# A nanobody on the strands and loop of a Microscilla sorting domain

The surface this nanobody covers is a set of neighbouring strands and an adjoining loop on a secretion system C-terminal sorting domain-containing protein from Microscilla. Greasy side chains mix with polar ones here, and the loop offers backbone groups for hydrogen bonding.

Target sequence: MNTAPEIVKDVLNINAPVLQPVKVVLLNMFGQIVLNQQAQVKNGVAQIHLATLSYGTYQAQIHLGDNTLTQLIEKR

Starting nanobody: QVQLQESGGGLEQPGGSLRLSCATSGVAVSDLITGWYRQAPGKQRELVATFFITGNTAYADFVEGRFTISRDNAKNTVYLQMNGLRPEDTAVYYCHAVLFDSRTWTVTHYWGQGTQVTVSS

Here is the predicted structure of the unmutated complex.
């Protein structure tokens, strides 16, 4: 269970011990999808660029292999 | 079939308190982003509070620390504790929920019927 927000400025780094691309959706506090992207995994890490996203709290749903994880993001 | 049933609205005096409840069925409330919105006559519906799946919360600026959203997973219910009520808090309050379906990669929004909160001047 991940209850602490990850503080992100420009790039969300996802540790991904998988070979498949990582899928990410971000939901804002209204429950709207504001980002829906895939990222390739390089050296066990996938990067999602958030530089143009407004400051605030977002809920990330992250697809890694056969699992989906939920992570709170604080964009600053 | 997610269903939301609100209760706890009513008439109150300025400075008073109310607790709104949103009973949730069809899904575990721990799997939802939940929240409260309100709509006063002649105004747009506006966000009051959000409770993220992770347990973190967010509030509109006008709340000014007076309201608290909470989630009780055992009762499958979300609450809005409203303290320090003011006449401008008069509105219909709506429970809101968002379900993310990881199999279809989609979201669905659900709304309750609304409960009236009236704060006398």
């Amino acid at each position: 269970m991940n209850t602490a927000p990850e503080i992100v400025k420009d790039v969300l780094n996802i540790n991904a011990p998988v070979l498949q691309p990582v899928k990410v959706v971000l939901l804002n506090m209204f429950g709207q999808i504001v980002l829906n992207q895939q990222a390739q995994v390089k050296n066990g890490v996938a990067q999602i660029h958030l530089a143009t996203l407004s400051y605030g709290t977002y809920q990330a749903q992250i697809h890694l292999g056969d699992n989906t994880l939920t992570q709170l993001i604080e964009k600053r | 079939q997610v269903q939301l049933q609100e209760s706890g609205g009513g008439l109150e005096q300025p400075g008073g308190s109310l607790r709104l409840s949103c009973a949730t069925s069809g899904v575990a409330v721990s799997d939802l982003i939940t929240g409260w919105y309100r709509q006063a006559p002649g105004k747009q519906r506006e966000l009051v509070a959000t409770f993220f799946i992770t347990g973190n919360t967010a509030y509109a600026d006008f709340v000014e620390g007076r309201f608290t959203i909470s989630r009780d997973n055992a009762k499958n219910t979300v609450y809005l504790q409203m303290n320090g009520l003011r006449p401008e808090d008069t509105a219909v309050y709506y429970c809101h929920a968002v379900l993310f379906d990881s199999r279809t990669w989609t979201v669905t929004h659900y709304w309750g019927q609304g409960t009236q909160v009236t704060v006398s001047s």

Residues are numbered sequentially along each chain, not by an antibody scheme. All structures and changes in binding come from computer modelling of the interface, not from experiment.

The binder's framework residues Tyr37 and Leu47 lie against Phe30 in the target loop, while its three variable loops, CDR1 to CDR3, cover the nearby surface. Each variant is compared with the reference, the best design so far, which is initially the starting nanobody.

## The target loop from Met29 to Gly31

The first edit is Thr50Glu in CDR2, where the threonine rests on target Met29 and hydrogen-bonds to its backbone. Predicted affinity decreases sharply, and the model finds no convincing binding arrangement. Glutamate is probably too long to preserve that bond, and it brings a charge to a greasy neighbourhood.

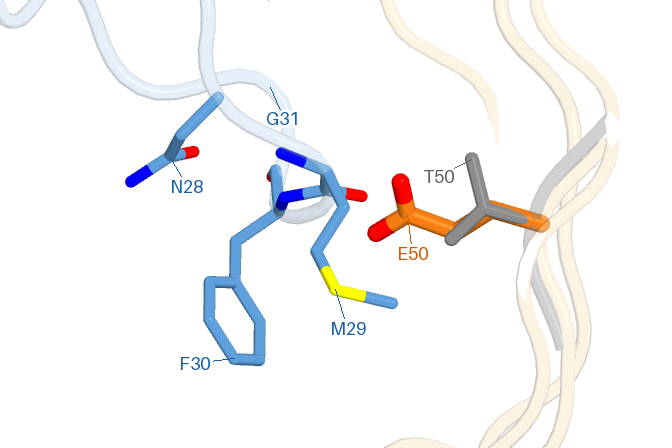
Thr50Glu with target Met29 and Phe30, showing the old side chain in gray, the new one in orange and target residues in blue. Throughout, dashed lines are the polar contacts of just the one model drawn; the text goes by what most predictions agree on, which may be fewer bonds.

The next variant combines Asn56Phe, His96Leu, Val98Gln and Val107Ala. In the reference, Asn56 meets target Leu72, His96 grazes Phe30, Val98 sits on Gly31, and Val107 covers target Leu27 and Ile33. The combination is predicted to destabilize the complex greatly, leaving no dependable structure. Making one valine polar and shrinking another may cost hydrophobic packing, but no single edit can be blamed.

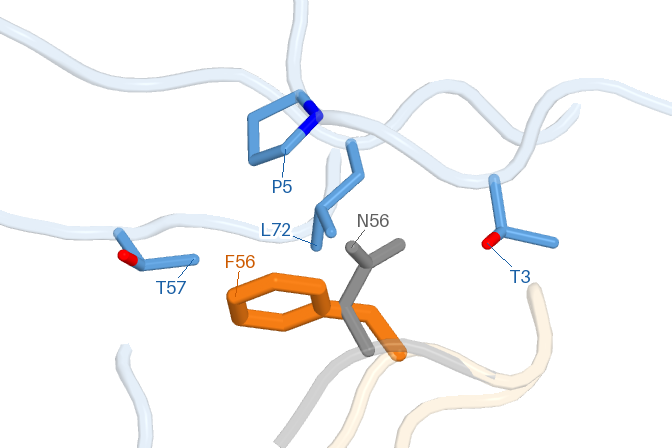
Asn56Phe with target Thr3, Pro5, Thr57 and Leu72.

His109Phe changes a CDR3 residue that both lies against target Gly31 and hydrogen-bonds to its backbone. The result is a large decrease in predicted affinity, with the binder's placement uncertain. Phenylalanine keeps a flat ring but has no ring nitrogens, which suggests that the hydrogen bond matters.

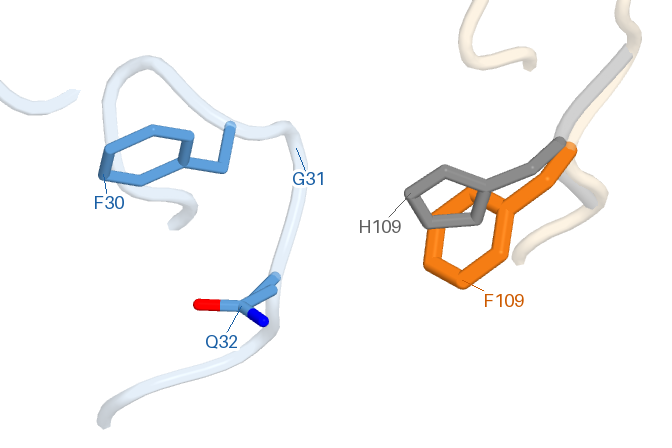
His109Phe with target Phe30, Gly31 and Gln32.

Thr54Ile, Ala58Leu, Phe100Tyr and His109Leu come together. Thr54 brushes the target's N-terminus, Gln59, Thr70 and Leu72, and Ala58 just reaches Met29. Phe100 lies on target Val25 and Gln61, and His109 bonds to Gly31. Predicted affinity decreases steeply, and no reliable complex emerges. Losing the histidine's bond could be enough, so this says little about the other edits.

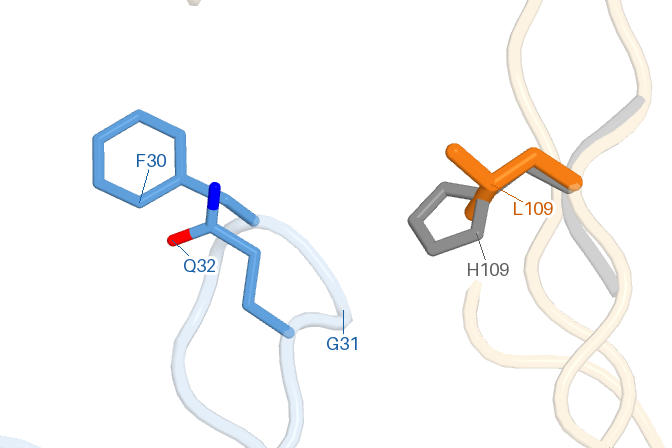
His109Leu with target Phe30, Gly31 and Gln32.

## The patch between Met29 and Leu72, and the CDR3 contacts

Binder Phe52 spans target Met29, Thr57, Gln59 and Leu72. Phe52Leu is tried with Asn56Thr, Phe100Leu and Val107Ile, at positions facing target Leu72, Val25 and Leu27, respectively. This set is predicted to destabilize the complex severely, and its geometry is unresolved. Replacing both aromatic rings may remove too much packing surface, though the effects cannot be separated.

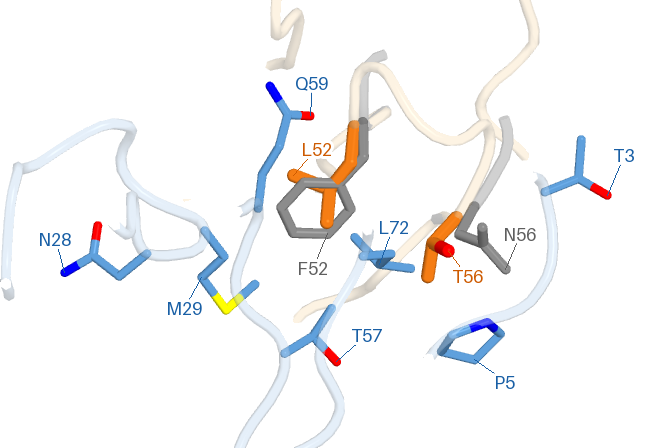
Phe52Leu and Asn56Thr with target Met29, Thr57, Gln59 and Leu72.

Phe52Tyr alone adds only a hydroxyl to the ring covering that patch. Predicted affinity decreases greatly, with no trustworthy structure to inspect. The ring tip may have no room for an extra atom, or no partner for a polar one.

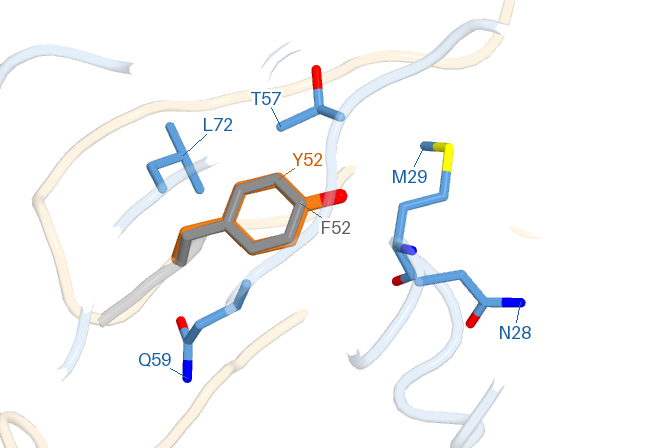
Phe52Tyr with target Met29, Thr57, Gln59 and Leu72.

Val98Ile adds a carbon to the CDR3 side chain resting on target Gly31. The edit is predicted to destabilize the complex strongly, and the model cannot settle on a binding mode. Glycine lets a partner come right up to the backbone, so valine may already fill the available space.

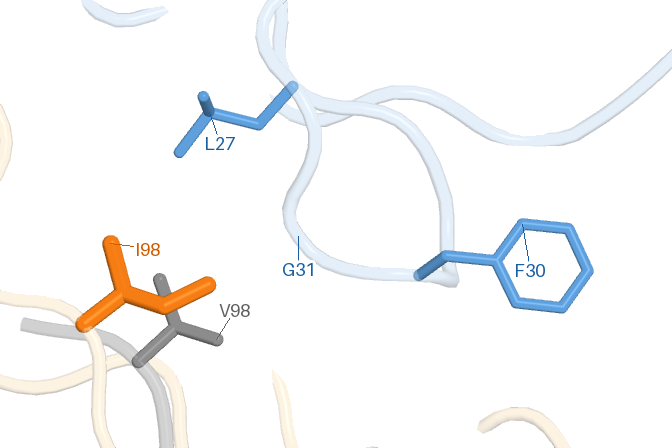
Val98Ile with target Leu27, Phe30 and Gly31.

Another variant joins Phe52Tyr, Ile53Leu, Val98Tyr and His109Met. Besides the Phe52 patch and both contacts with target Gly31, this alters Ile53, which packs against target Gln59 and Thr70 and bonds to Gln59 through its own backbone. Predicted affinity decreases by a wide margin, and the interface is undefined. Phe52Tyr does similar harm alone, so the other edits remain hard to judge.

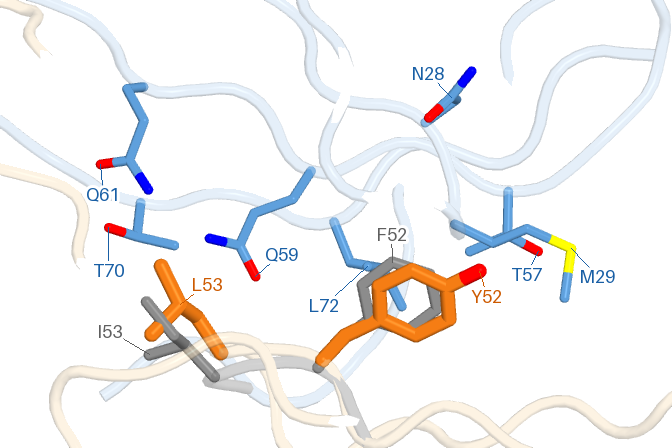
Phe52Tyr and Ile53Leu with target Met29, Gln59, Thr70 and Leu72.

The binder's Ile33, in CDR1, touches target Leu27 and Gln59. Ile33Thr accompanies Phe52Leu on the Met29 patch, His96Val near Phe30 and Val98Tyr over Gly31. Together they are predicted to destabilize the complex greatly, yielding no credible arrangement. Reduced packing at positions 33 and 52 and crowding at 98 are all plausible causes.

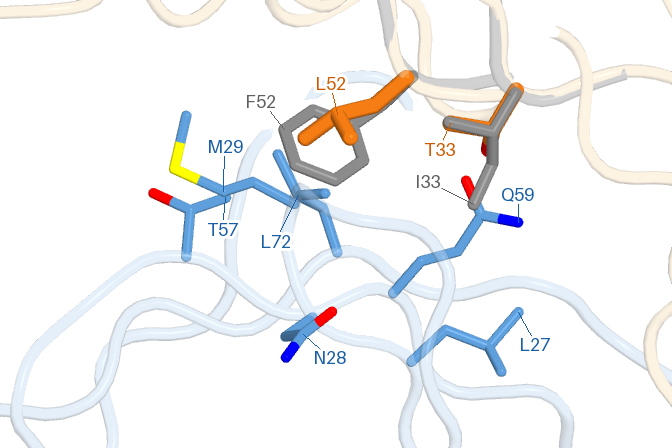
Phe52Leu and Ile33Thr with target Leu27, Met29, Gln59 and Leu72.

Phe52Gln, Ile53Asp, Phe100Val and His109Asp alter the contacts with target Met29, Gln59, Val25 and Gly31, respectively. A steep decrease in predicted affinity follows, again without a reliable structure. The variant gives up aromatic surface and adds acidic groups that would be costly to shield from water, and either could contribute.

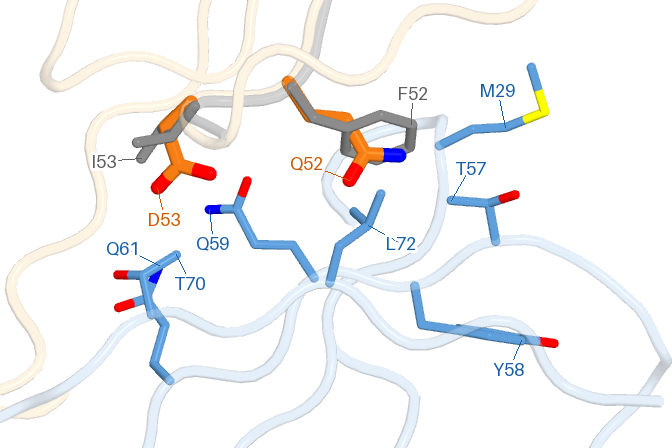
Phe52Gln and Ile53Asp with target Met29, Gln59, Thr70 and Leu72.

Phe52Met puts a flexible, nonpolar chain where the ring bridges target Met29 and Leu72. This is predicted to destabilize the complex heavily, and the binder's position becomes uncertain. Taken with the tyrosine result, it suggests that the patch needs phenylalanine's particular shape as well as its greasiness.

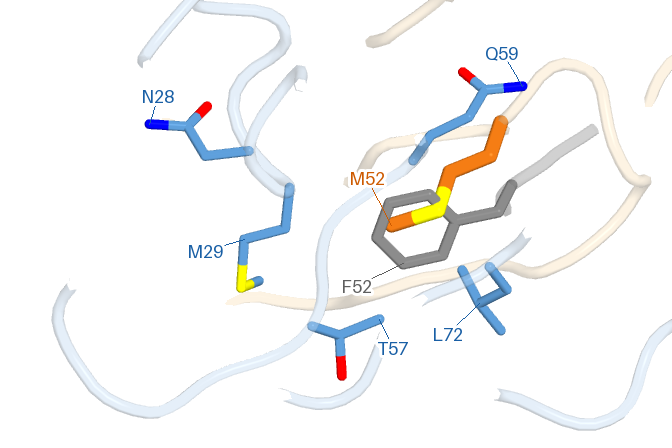
Phe52Met with target Met29, Thr57, Gln59 and Leu72.

Ile53Leu, Thr54Gln and Asn56Lys rework the CDR2 stretch along target Gln59, Thr70 and Leu72, while Val98Gly removes the side chain over Gly31. Predicted affinity decreases sharply, with no well-defined complex. Glycine could leave a gap and loosen CDR3, but the CDR2 edits may contribute too.

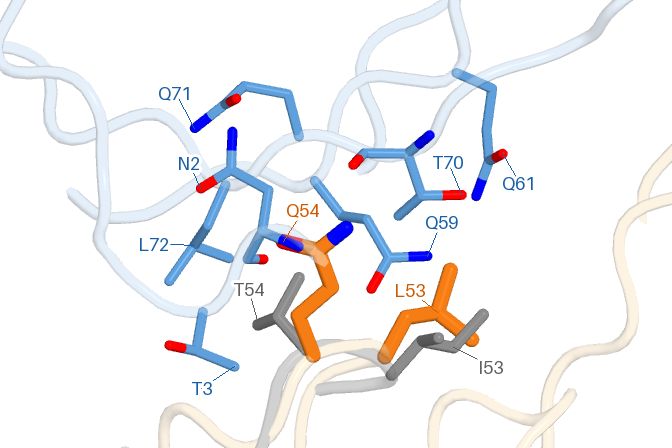
Ile53Leu and Thr54Gln with target Gln59, Thr70, Gln71 and Leu72.

## Around target Thr57, Gln59 and the neighbouring strands

Ala58Leu is now tried alone, enlarging a side chain that only skims target Met29. Predicted affinity increases, and this variant becomes the reference. Leu58 packs against Met29 and Thr57, while binder Thr50 loses its packing on Met29 but keeps its hydrogen bond. Leucine probably covers surface that alanine cannot reach, a benefit hidden in the earlier combination.

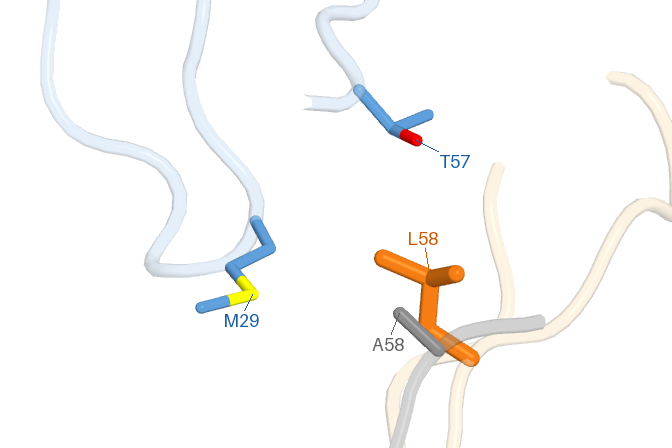
Ala58Leu with target Met29 and Thr57.

Ile33Leu moves the branch point of the binder side chain touching target Leu27 and Gln59. It is predicted to destabilize the complex greatly and is not kept. The nanobody docks differently, with Leu33 against target Met29. The contacts do not explain why so small an edit shifts the whole arrangement.

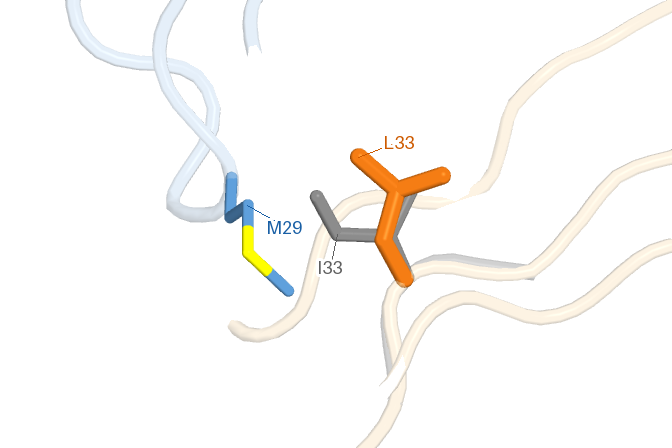
Ile33Leu with target Met29.

His109Leu, on its own, replaces the ring bonded to the backbone of target Gly31. Predicted affinity decreases steeply, and the model offers no dependable placement. Like phenylalanine, leucine cannot make that bond. This supports the idea that His109Leu is what masks Ala58Leu when they appear together.

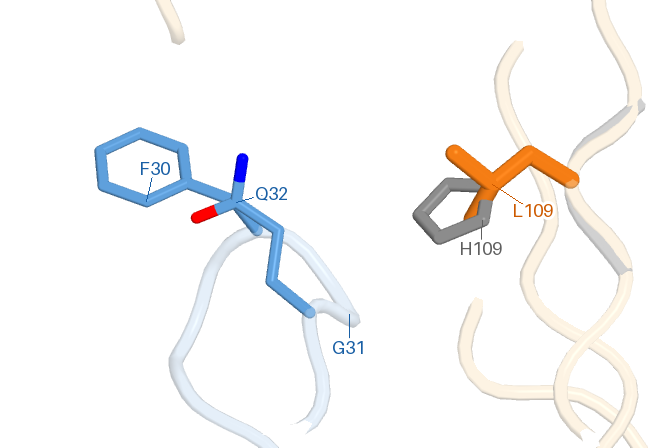
His109Leu with target Phe30, Gly31 and Gln32.

Ile53Thr puts a hydroxyl on the residue that packs against target Gln59 and Thr70. The edit is predicted to stabilize the complex and joins Leu58 in the reference. Thr53 gives up Thr70 but keeps its packing and backbone bond to Gln59, and adds a side-chain hydrogen bond to it. That polar match is the likely benefit. Elsewhere, binder Trp105 gains contact with target Gln61 and Ile62 and loses its bond to Asn36.

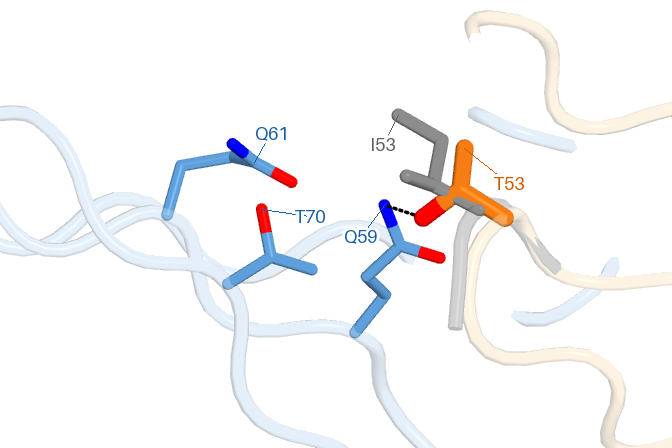
Ile53Thr with target Gln59, Gln61 and Thr70.

Ile33Leu, Leu58Lys, Phe100Tyr and Thr106Ser are made together. Beforehand, binder Ile33 meets target Leu27 and Gln59, Leu58 covers Met29 and Thr57, Phe100 lies on Val25 and Gln61, and Thr106 grazes the target's Ile33. Predicted affinity increases, so all four edits are carried forward.

Tyr100 keeps the old ring contacts and also packs against and hydrogen-bonds to target His63. Leu33 sits on Leu27 and Gly31, Lys58 retains only Thr57, and Ser106 stays marginal. Binder Thr54 settles onto target Thr70 and Gln71, while Thr53, Ser102 and Trp105 lose some packing. The His63 bond is a plausible source of the gain, but no variant isolates it. Leu33, so damaging alone, appears to depend on its surroundings.

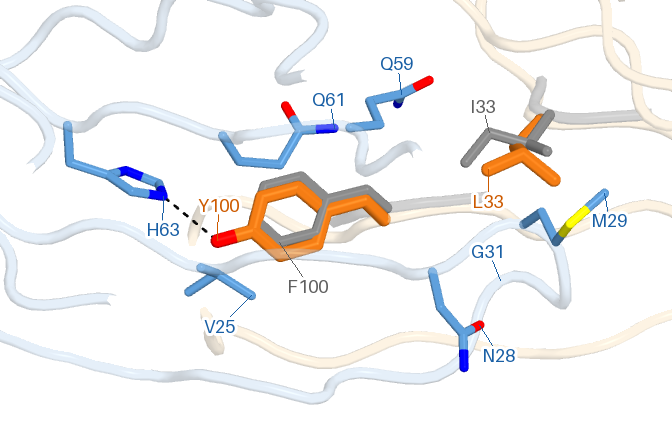
Phe100Tyr and Ile33Leu with target Val25, Gly31, Gln61 and His63.

## What this surface wants

That last variant is the best design overall. It carries Ile33Leu, Ile53Thr, Ala58Lys, Phe100Tyr and Thr106Ser, has a confidently modelled interface, and shows a large increase in predicted affinity over the start.

Final nanobody: QVQLQESGGGLEQPGGSLRLSCATSGVAVSDLLTGWYRQAPGKQRELVATFFTTGNTKYADFVEGRFTISRDNAKNTVYLQMNGLRPEDTAVYYCHAVLYDSRTWSVTHYWGQGTQVTVSS

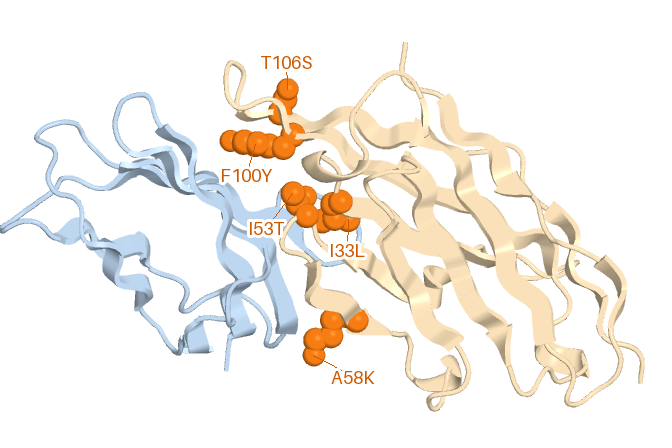
The final complex, with the target in pale blue, the binder in pale orange and side chains that differ from the start as orange spheres.

The predictions favor keeping a closely fitted core on the binder: Phe52 across target Met29 and Leu72, a small polar Thr50 at the Met29 backbone, and compact Val98 with hydrogen-bonding His109 at Gly31. Binder Tyr37, Leu47, Trp105 and Val107 supply further packing, though they are never changed singly.

Around that core, the predictions favor threonine at 53 to pair with target Gln59, and a side chain at 58 long enough to reach Thr57. Tyrosine at 100 suits target His63, with support only from a combined variant. Position 33 takes an aliphatic residue against Leu27, with leucine tolerated only alongside other edits.

The changes to avoid, by these predictions, are a long acidic residue at 50, extra bulk at 98, loss of the hydrogen bond at 109, and even conservative replacements for Phe52.